# Editing a helical minibinder against an Actinoplanes methyltransferase

How does a small helical protein settle onto a surface where greasy side chains sit right beside acidic ones? Covering hydrocarbon is generally favorable, but covering a carboxylate strips away water that something else has to replace. That was the problem posed by this site on a SAM-dependent methyltransferase from Actinoplanes.

Target sequence (possibly a single domain of the protein): MEYYSLLPTMGEPEIVHAAVPGGASVLELGCGTGRILRPLAALGHRVHGVDESPAMLERMGGLPATLARLQDVRLDRTFDVVLLASTTLNGEPSLRRAFLATCRHHVDPGGLVVFQQNAPAWFDAVTESSAEIAGIRRVVRSALRHGDRVDLVVDYHVGDRTWTHEFPRYAITSRELARNLREAGLRFDGYLTEDRSWFTARPV

Starting binder, 74 residues: MTVDEKIAYSEELLKKMKGSPEDIKLAKKILKTSKQLREEIKELENGGKGEPVLLIEEIISQLFYAFLAIVRRR

Co-folded model of the target and the binder:
Amino acid sequence: MEYYSLLPTMGEPEIVHAAVPGGASVLELGCGTGRILRPLAALGHRVHGVDESPAMLERMGGLPATLARLQDVRLDRTFDVVLLASTTLNGEPSLRRAFLATCRHHVDPGGLVVFQQNAPAWFDAVTESSAEIAGIRRVVRSALRHGDRVDLVVDYHVGDRTWTHEFPRYAITSRELARNLREAGLRFDGYLTEDRSWFTARPV
Amino acid sequence: MTVDEKIAYSEELLKKMKGSPEDIKLAKKILKTSKQLREEIKELENGGKGEPVLLIEEIISQLFYAFLAIVRRR
Repeated sequence: MEYYSLLPTMGEPEIVHAAVPGGASVLELGCGTGRILRPLAALGHRVHGVDESPAMLERMGGLPATLARLQDVRLDRTFDVVLLASTTLNGEPSLRRAFLATCRHHVDPGGLVVFQQNAPAWFDAVTESSAEIAGIRRVVRSALRHGDRVDLVVDYHVGDRTWTHEFPRYAITSRELARNLREAGLRFDGYLTEDRSWFTARPV
Repeated sequence: MTVDEKIAYSEELLKKMKGSPEDIKLAKKILKTSKQLREEIKELENGGKGEPVLLIEEIISQLFYAFLAIVRRR
């Protein structure tokens, strides 16, 4: 989600840092401008990002990065930690399954995959709203529910610029999550936060 | 827990925190950011709007989880 790429961090690097060994190699799938990776590098981790947007990667400031679609990338190495954050998991289910396969390919046999999803309760609470943070005004113009899917229309205002994104978010049940992980050769490891927005998995 | 309760609890935990100087510094930074955002909520509430407050409260909740992760590290 491009909105998160424009914001400062909101605790993500610290949650990851606390969950992993010091000085870990970290791959972030969907790294954007390096918002999460840059603080992780400052904390001593060896980072690498993947993003499909050349415009995002231009702003990585020298951090190692690969331009690729997440479902396509297959680097010739593995990492102590693979990170899929910014609720990327809650997109289209077929893409989610492909992203999980990419996570599995890149995690060391003894490594950890760290995920950030929309908290389950977020799906009950999401509604029309607006907020301004760091000079960005975000307006959820509509949030329409269709089963486990919410269709969002979000307007962004930065200075005189305005743009709109329309996109879905999919709730993921614990049963569906376990099945998606298993199909990718991963095993659910545990929740890192009480709201279940952060969890880990390990390769099998 | 409300935002104010999370901040008050974080202050209690920070006073008792044992850990590396680096972890203590991170915990202090997270809490400072949460307090700054709490002040933004107060300003928005005085301007008469609840809707912007919800996103800021979600961010403070994520910062609270990050704070707990650092304080409880071991």

All structures and outcomes here were computed rather than measured, with each variant ranked by how favorably a structure prediction model judged its interface.

The site took in the target's helical residues Glu14, Ile15, His17, Ala18 and Leu43, a strand from Ser130 to Ile133, and loops around Met10 and from Leu192 to Asp195. The binder faced it with its second and third helices. Each step was compared with the parent sequence, meaning the best design up to that point.

## Step 1: L26F

This variant ranked lower than the starting design. Leu26, in the binder's second helix, had rested against the target's Leu43. The larger phenylalanine kept that contact and also reached target Glu14 and His17, but the whole binder shifted.

Binder Leu55 traded target Ala131 for Met10, Leu63 moved from Met10 to Glu14, Ala66 picked up Glu14, and Tyr65 lost Asp195. The rearrangement may have cost more than the ring gained, and the edit was dropped.

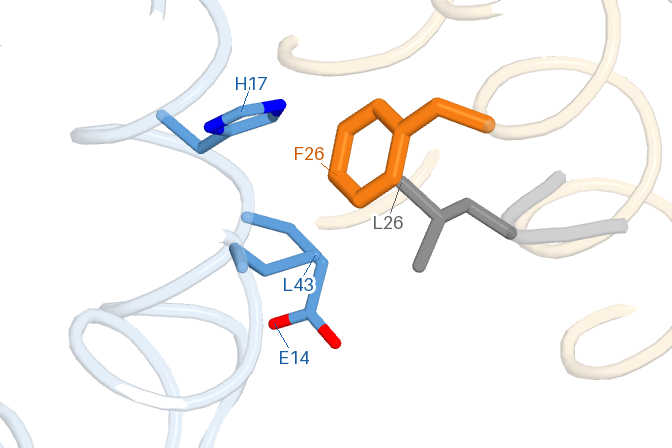
L26F beside target Glu14, His17 and Leu43, with the old side chain in gray, the new one in orange and target residues in blue. Here and below, any dashes link polar atoms that lie close in one sampled model; the description keeps to bonds found in a majority of the models.

## Step 2: Q62N

With Q62N, the design ranked far lower. Gln62, in the binder's third helix, had formed a hydrogen bond with target Asp195, and the variant could not be placed reliably on the target. Asparagine offers the same amide on an arm one methylene shorter and is less comfortable in a helix, so either reach or helix stability could have been responsible.

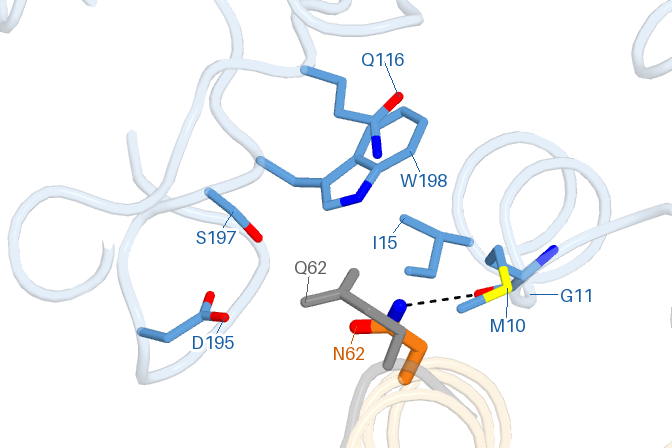
Q62N with target Met10, Ile15, Asp195 and their neighbors.

## Step 3: I70L

The ranking fell sharply for I70L. Ile70, near the end of the binder's third helix, had leaned on target Glu14, whereas the leucine variant had no dependable binding geometry. The two residues are isomers that branch at different carbons, which suggested a sensitivity to shape, although the contacts did not explain so large a drop.

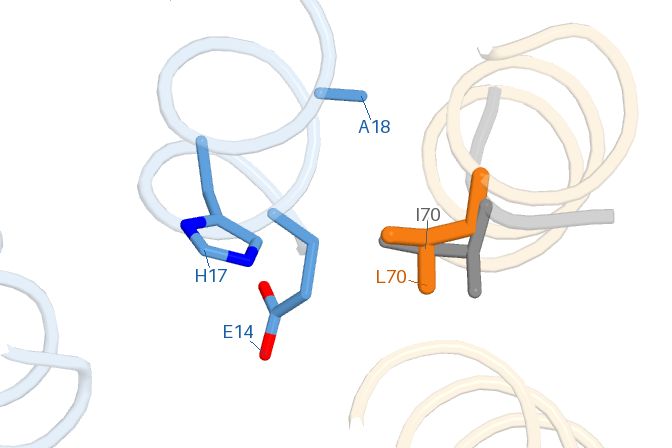
I70L near target Glu14, His17 and Ala18.

## Step 4: L26E

Glutamate at binder position 26 ranked far below the parent sequence, and its placement on the target was uncertain. The edit replaced the hydrophobic partner of target Leu43 with a carboxylate, in a spot also close to target Glu14. Poor solvation and repulsion between acids were both plausible penalties.

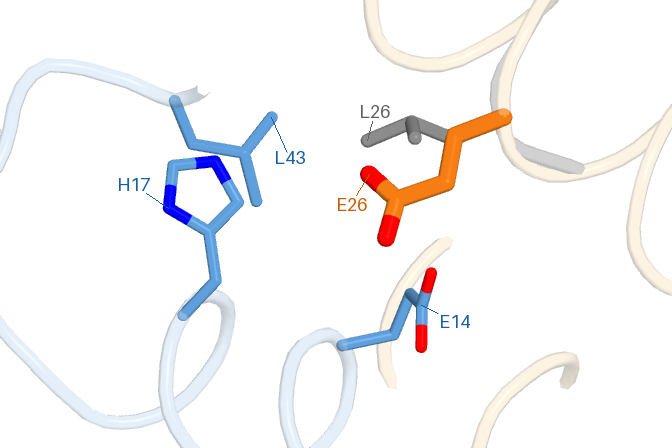
L26E laid onto the earlier design's pose, with target Glu14, His17 and Leu43.

## Step 5: I56V/L63E

Together these edits ranked much lower, with no trustworthy complex emerging. Both lay in the binder's third helix, where Ile56 had touched target Ile133 and Leu63 had covered target Met10. Valine trimmed one hydrophobic contact while glutamate put a charge into the other. Either could have done the damage.

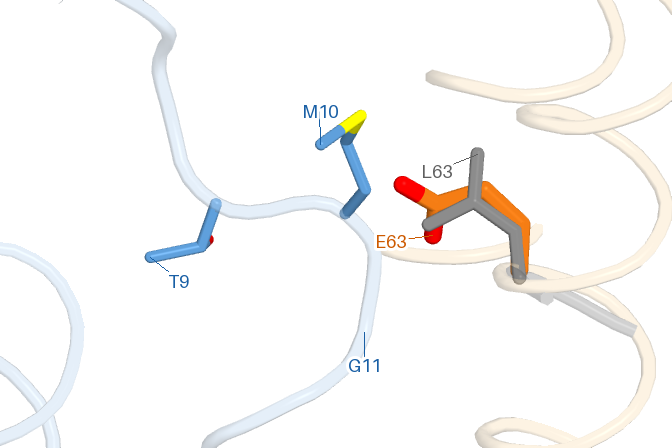
L63E superimposed on the earlier pose, next to target Thr9, Met10 and Gly11.

## Step 6: L68K

L68K ranked higher and became the parent sequence. Leu68, in the binder's third helix, had made no lasting contact with the target, but lysine formed a salt bridge with Glu194 in the target's acidic loop. Its long, flexible side chain probably turned an idle position into a useful one by delivering a complementary charge.

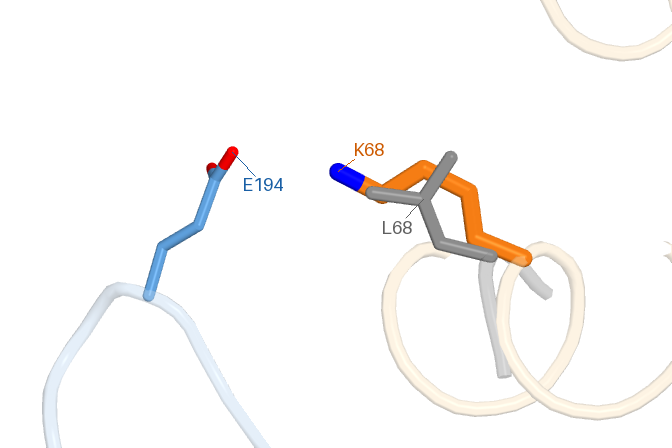
L68K and target Glu194.

## Step 7: L37D

Aspartate at position 37 ranked far lower than the new parent sequence and left the binding arrangement unresolved. Leu37, in the binder's second helix, had had no steady partner on the target, so lost contacts could not account for this. Aspartate is a poor helix former, and the leucine may have been supporting the binder's own fold.

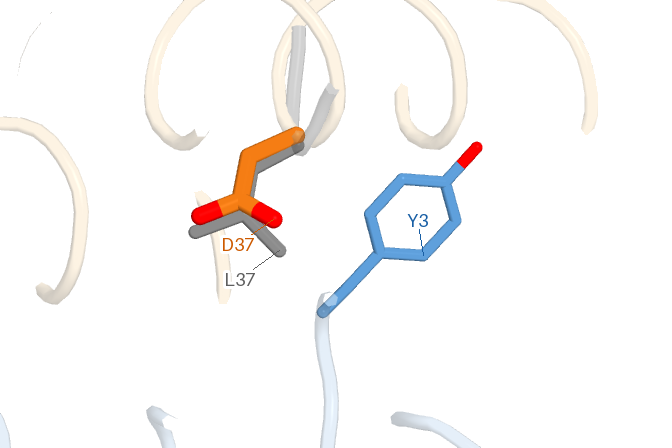
L37D overlaid on the earlier pose, with target Tyr3.

## Step 8: Q62N

Repeated with Lys68 in place, Q62N again ranked much lower. Binder Gln62 had still been hydrogen bonded to target Asp195, and the shorter amide once more gave no convincing complex. The salt bridge to the adjacent target Glu194 was evidently not enough to offset the edit.

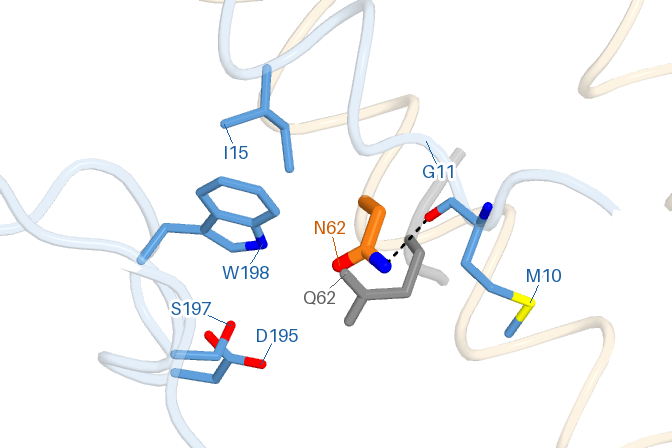
Q62N among target residues including Met10, Asp195, Ser197 and Trp198.

## Step 9: L44D/R73K

This pair ranked well below the parent sequence, a large drop with no reliable docking position. Leu44, in the binder's second helix, had only grazed target Glu132, while Arg73 in the binder's tail had lain against target His17 and Ala18.

Aspartate would have brought one acid near another. Lysine kept the positive charge but gave up arginine's broad, flat guanidinium group. The two effects could not be separated.

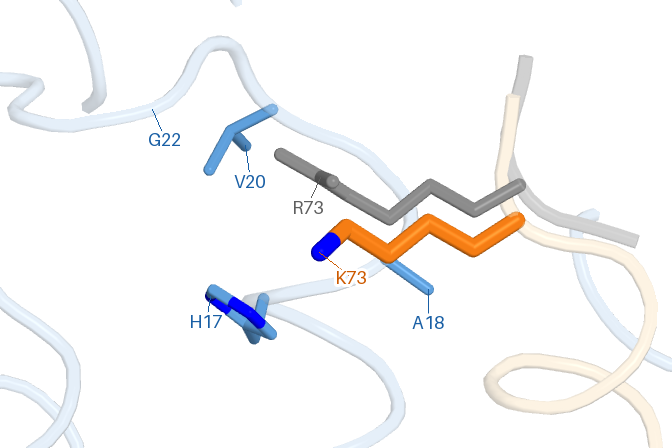
R73K beside target His17, Ala18, Val20 and Gly22.

## Step 10: T33L/Y65H

A far lower ranking followed T33L/Y65H, and the binder's position became doubtful. Thr33, in its second helix, had made no consistent target contact, but Tyr65 in the third had stretched along target Thr193, Glu194 and Asp195. The smaller, more polar histidine may have covered that loop less well, though added bulk at position 33 could also have interfered.

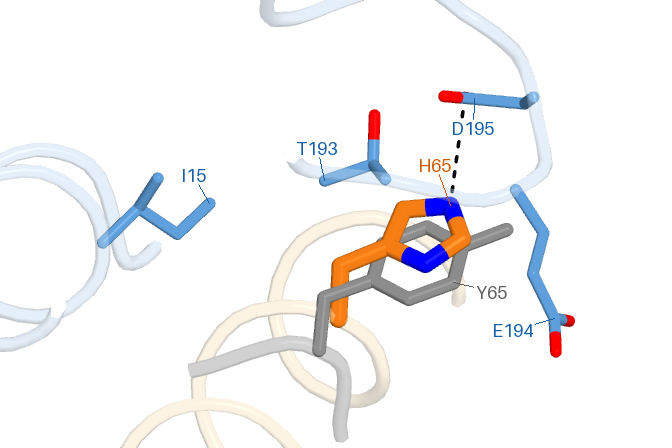
Y65H with target Ile15, Thr193, Glu194 and Asp195.

## Step 11: L63K/A69I

The L63K/A69I variant ranked far lower and lacked a credible bound structure. In the binder's third helix, Leu63 had contacted target Met10, and Ala69 had just brushed target Ala18. As in step 5, a charge replaced a hydrophobic partner of Met10, which may have been unfavorable regardless of sign. However, the beta-branched isoleucine at 69 was an equally possible cause.

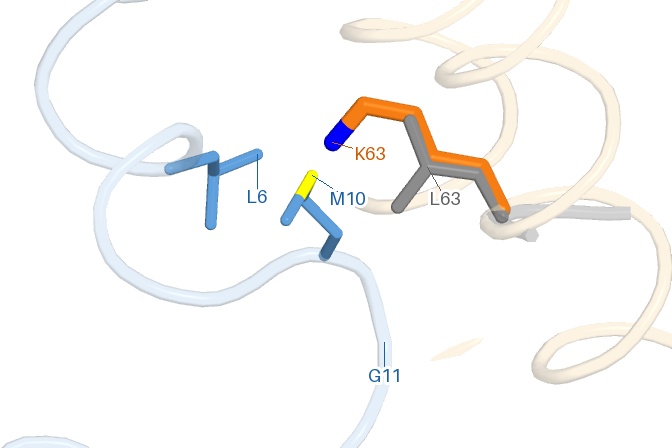
L63K placed on the earlier pose, near target Leu6, Met10 and Gly11.

## Step 12: E40R/G47A

These two edits in the binder's second helix ranked much lower, with no well-defined complex. Glu40 had made only glancing contact with target Ile133 and Ala134, and Gly47 had none that persisted. The contacts offered little explanation. Reversing a charge or losing glycine's backbone freedom might have disturbed the binder itself.

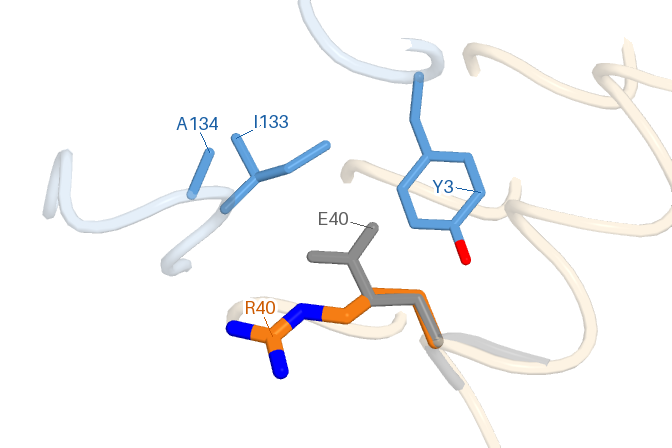
E40R mapped onto the earlier pose, with target Tyr3, Ile133 and Ala134.

## Step 13: E51L/R73L

The double leucine variant ranked far beneath the parent sequence and could not be docked with any certainty. Glu51, early in the binder's third helix, had made a hydrogen bond to target Ser130 and a salt bridge to Arg137, despite sitting near the like-charged Glu132. Leucine could make neither bond.

The other edit removed binder Arg73 from beside target His17 and Ala18. Polar groups were therefore lost at both ends of the interface, and their separate contributions remained unknown.

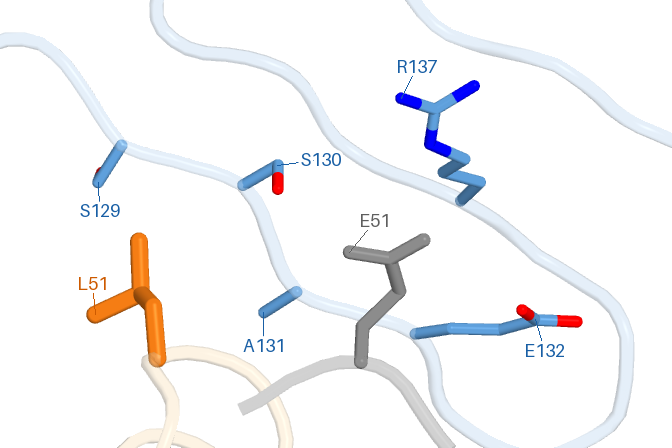
E51L laid over the earlier pose, with target Ser130, Glu132, Arg137 and neighbors.

## Step 14: L26F/E58Y

This combination ranked higher, and both edits joined Lys68 in the parent sequence. Binder Leu26 had by now been touching target Glu14, and phenylalanine extended that to His17 and Leu43. In the third helix, Glu58 had lacked a steady partner, whereas tyrosine lightly touched target Met10, Gln116, Asp195 and Ser197.

The binder shifted, bringing its Gln62 against target Ile15 and its Leu63 and Ala66 against Glu14. Tyr65 lost target Asp195, Ala66 lost Gly11, and Gln62 gave up its hydrogen bond to Asp195, so that bond was dispensable in this arrangement.

L26F alone had ranked lower in step 1. Replacing an acid near target Asp195 with an aromatic ring may have made the difference, but E58Y was never tested alone, and step 1 had also lacked Lys68.

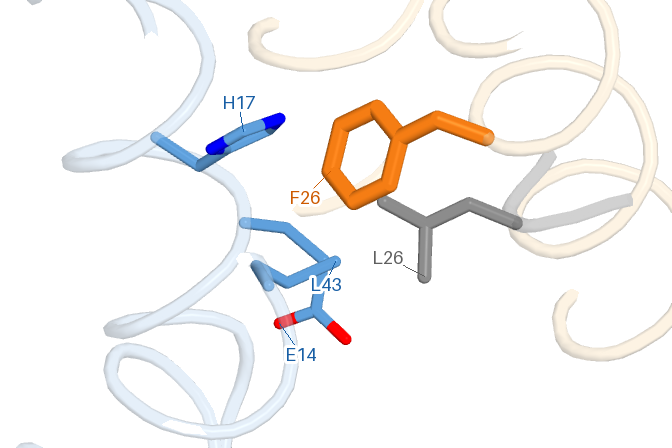
L26F against target Glu14, His17 and Leu43.

## Step 15: A69L

Leucine at position 69 ranked higher and was carried forward. Where alanine in the binder's third helix had scarcely reached target Ala18, leucine nestled against both Ala18 and Leu192, apparently filling a hydrophobic gap between a target helix and loop.

Binder Tyr58 also settled onto target Met10, and Tyr65 gained Ile15 and recovered Asp195, while binder Ile30 lost Glu14. Leucine suits helices better than the isoleucine of step 11, but that variant had a different parent sequence and carried L63K, so the comparison was not clean.

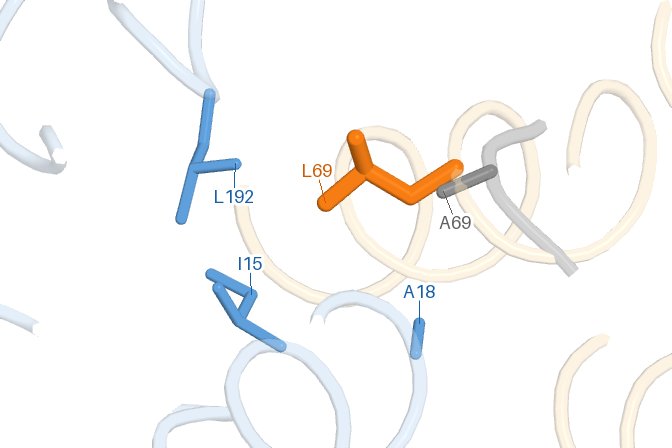
A69L with target Ile15, Ala18 and Leu192.

## Step 16: L55M/L63Y

The ranking was essentially unchanged for L55M/L63Y, and the parent sequence was retained. In the binder's third helix, methionine kept Leu55's contacts with target Met10 and Ile133 and added Ala131. Tyrosine kept Leu63's contact with target Glu14 and added Gly11. These uncharged replacements were tolerated as a pair, but touching more of the target brought no predicted benefit.

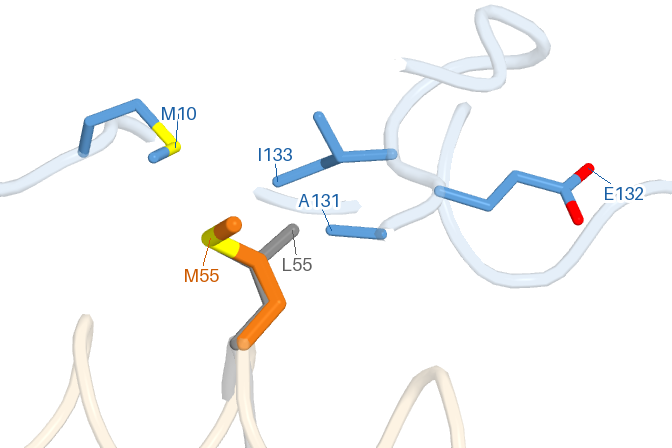
L55M beside target Met10, Ala131, Glu132 and Ile133.

## The resulting design

The best design came from step 15 and carried L26F/E58Y/L68K/A69L. It ranked far higher than the start, and its interface was predicted with confidence.

Final sequence: MTVDEKIAYSEELLKKMKGSPEDIKFAKKILKTSKQLREEIKELENGGKGEPVLLIEYIISQLFYAFKLIVRRR

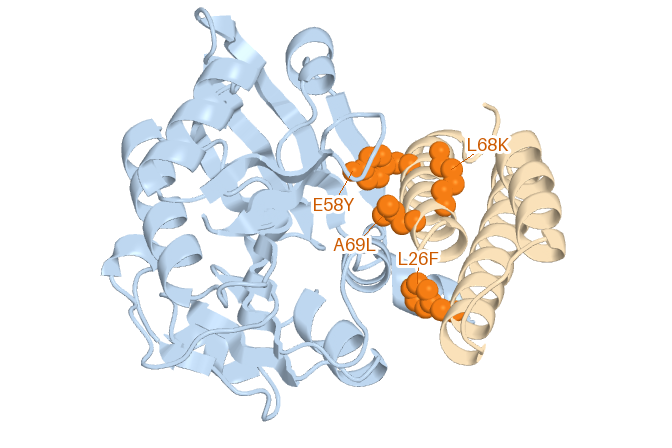
The whole final complex, with the target in pale blue, the binder in pale orange and side chains that differ from the start as orange spheres.

## What this target wants from a binder

The predictions favored a largely hydrophobic face on the binder's third helix. Leu55, Tyr58 and Ile59 gathered around target Met10, with Leu55 also reaching Ile133. Leu63 and Ala66 met target Glu14, Leu69 spanned Ala18 and Leu192, and Ile70 lay against Ala18. Tyr65 linked target Ile15 to the acidic loop and hydrogen bonded to the backbone of Asp195. From the second helix, Phe26 covered target Glu14, His17 and Leu43, although it was favored only alongside Tyr58 and Lys68.

Around that face, the predictions favored polar side chains with specific partners. Binder Lys68 paired with target Glu194, Glu51 hydrogen bonded to Ser130, and Arg73 bonded to the backbone of His17 and Val20. Of all the edits, L68K and A69L had the clearest support, since each ranked higher when made alone.

The predictions disfavored acids at binder positions 26 and 37, asparagine at 62 and leucine at 70. Paired edits also cautioned, less conclusively, against a charge at 63 or replacing Glu51, Tyr65 or Arg73. Even conservative swaps at existing contacts could be costly, while the edits that were kept mostly gave underused positions a side chain suited to the nearby target surface.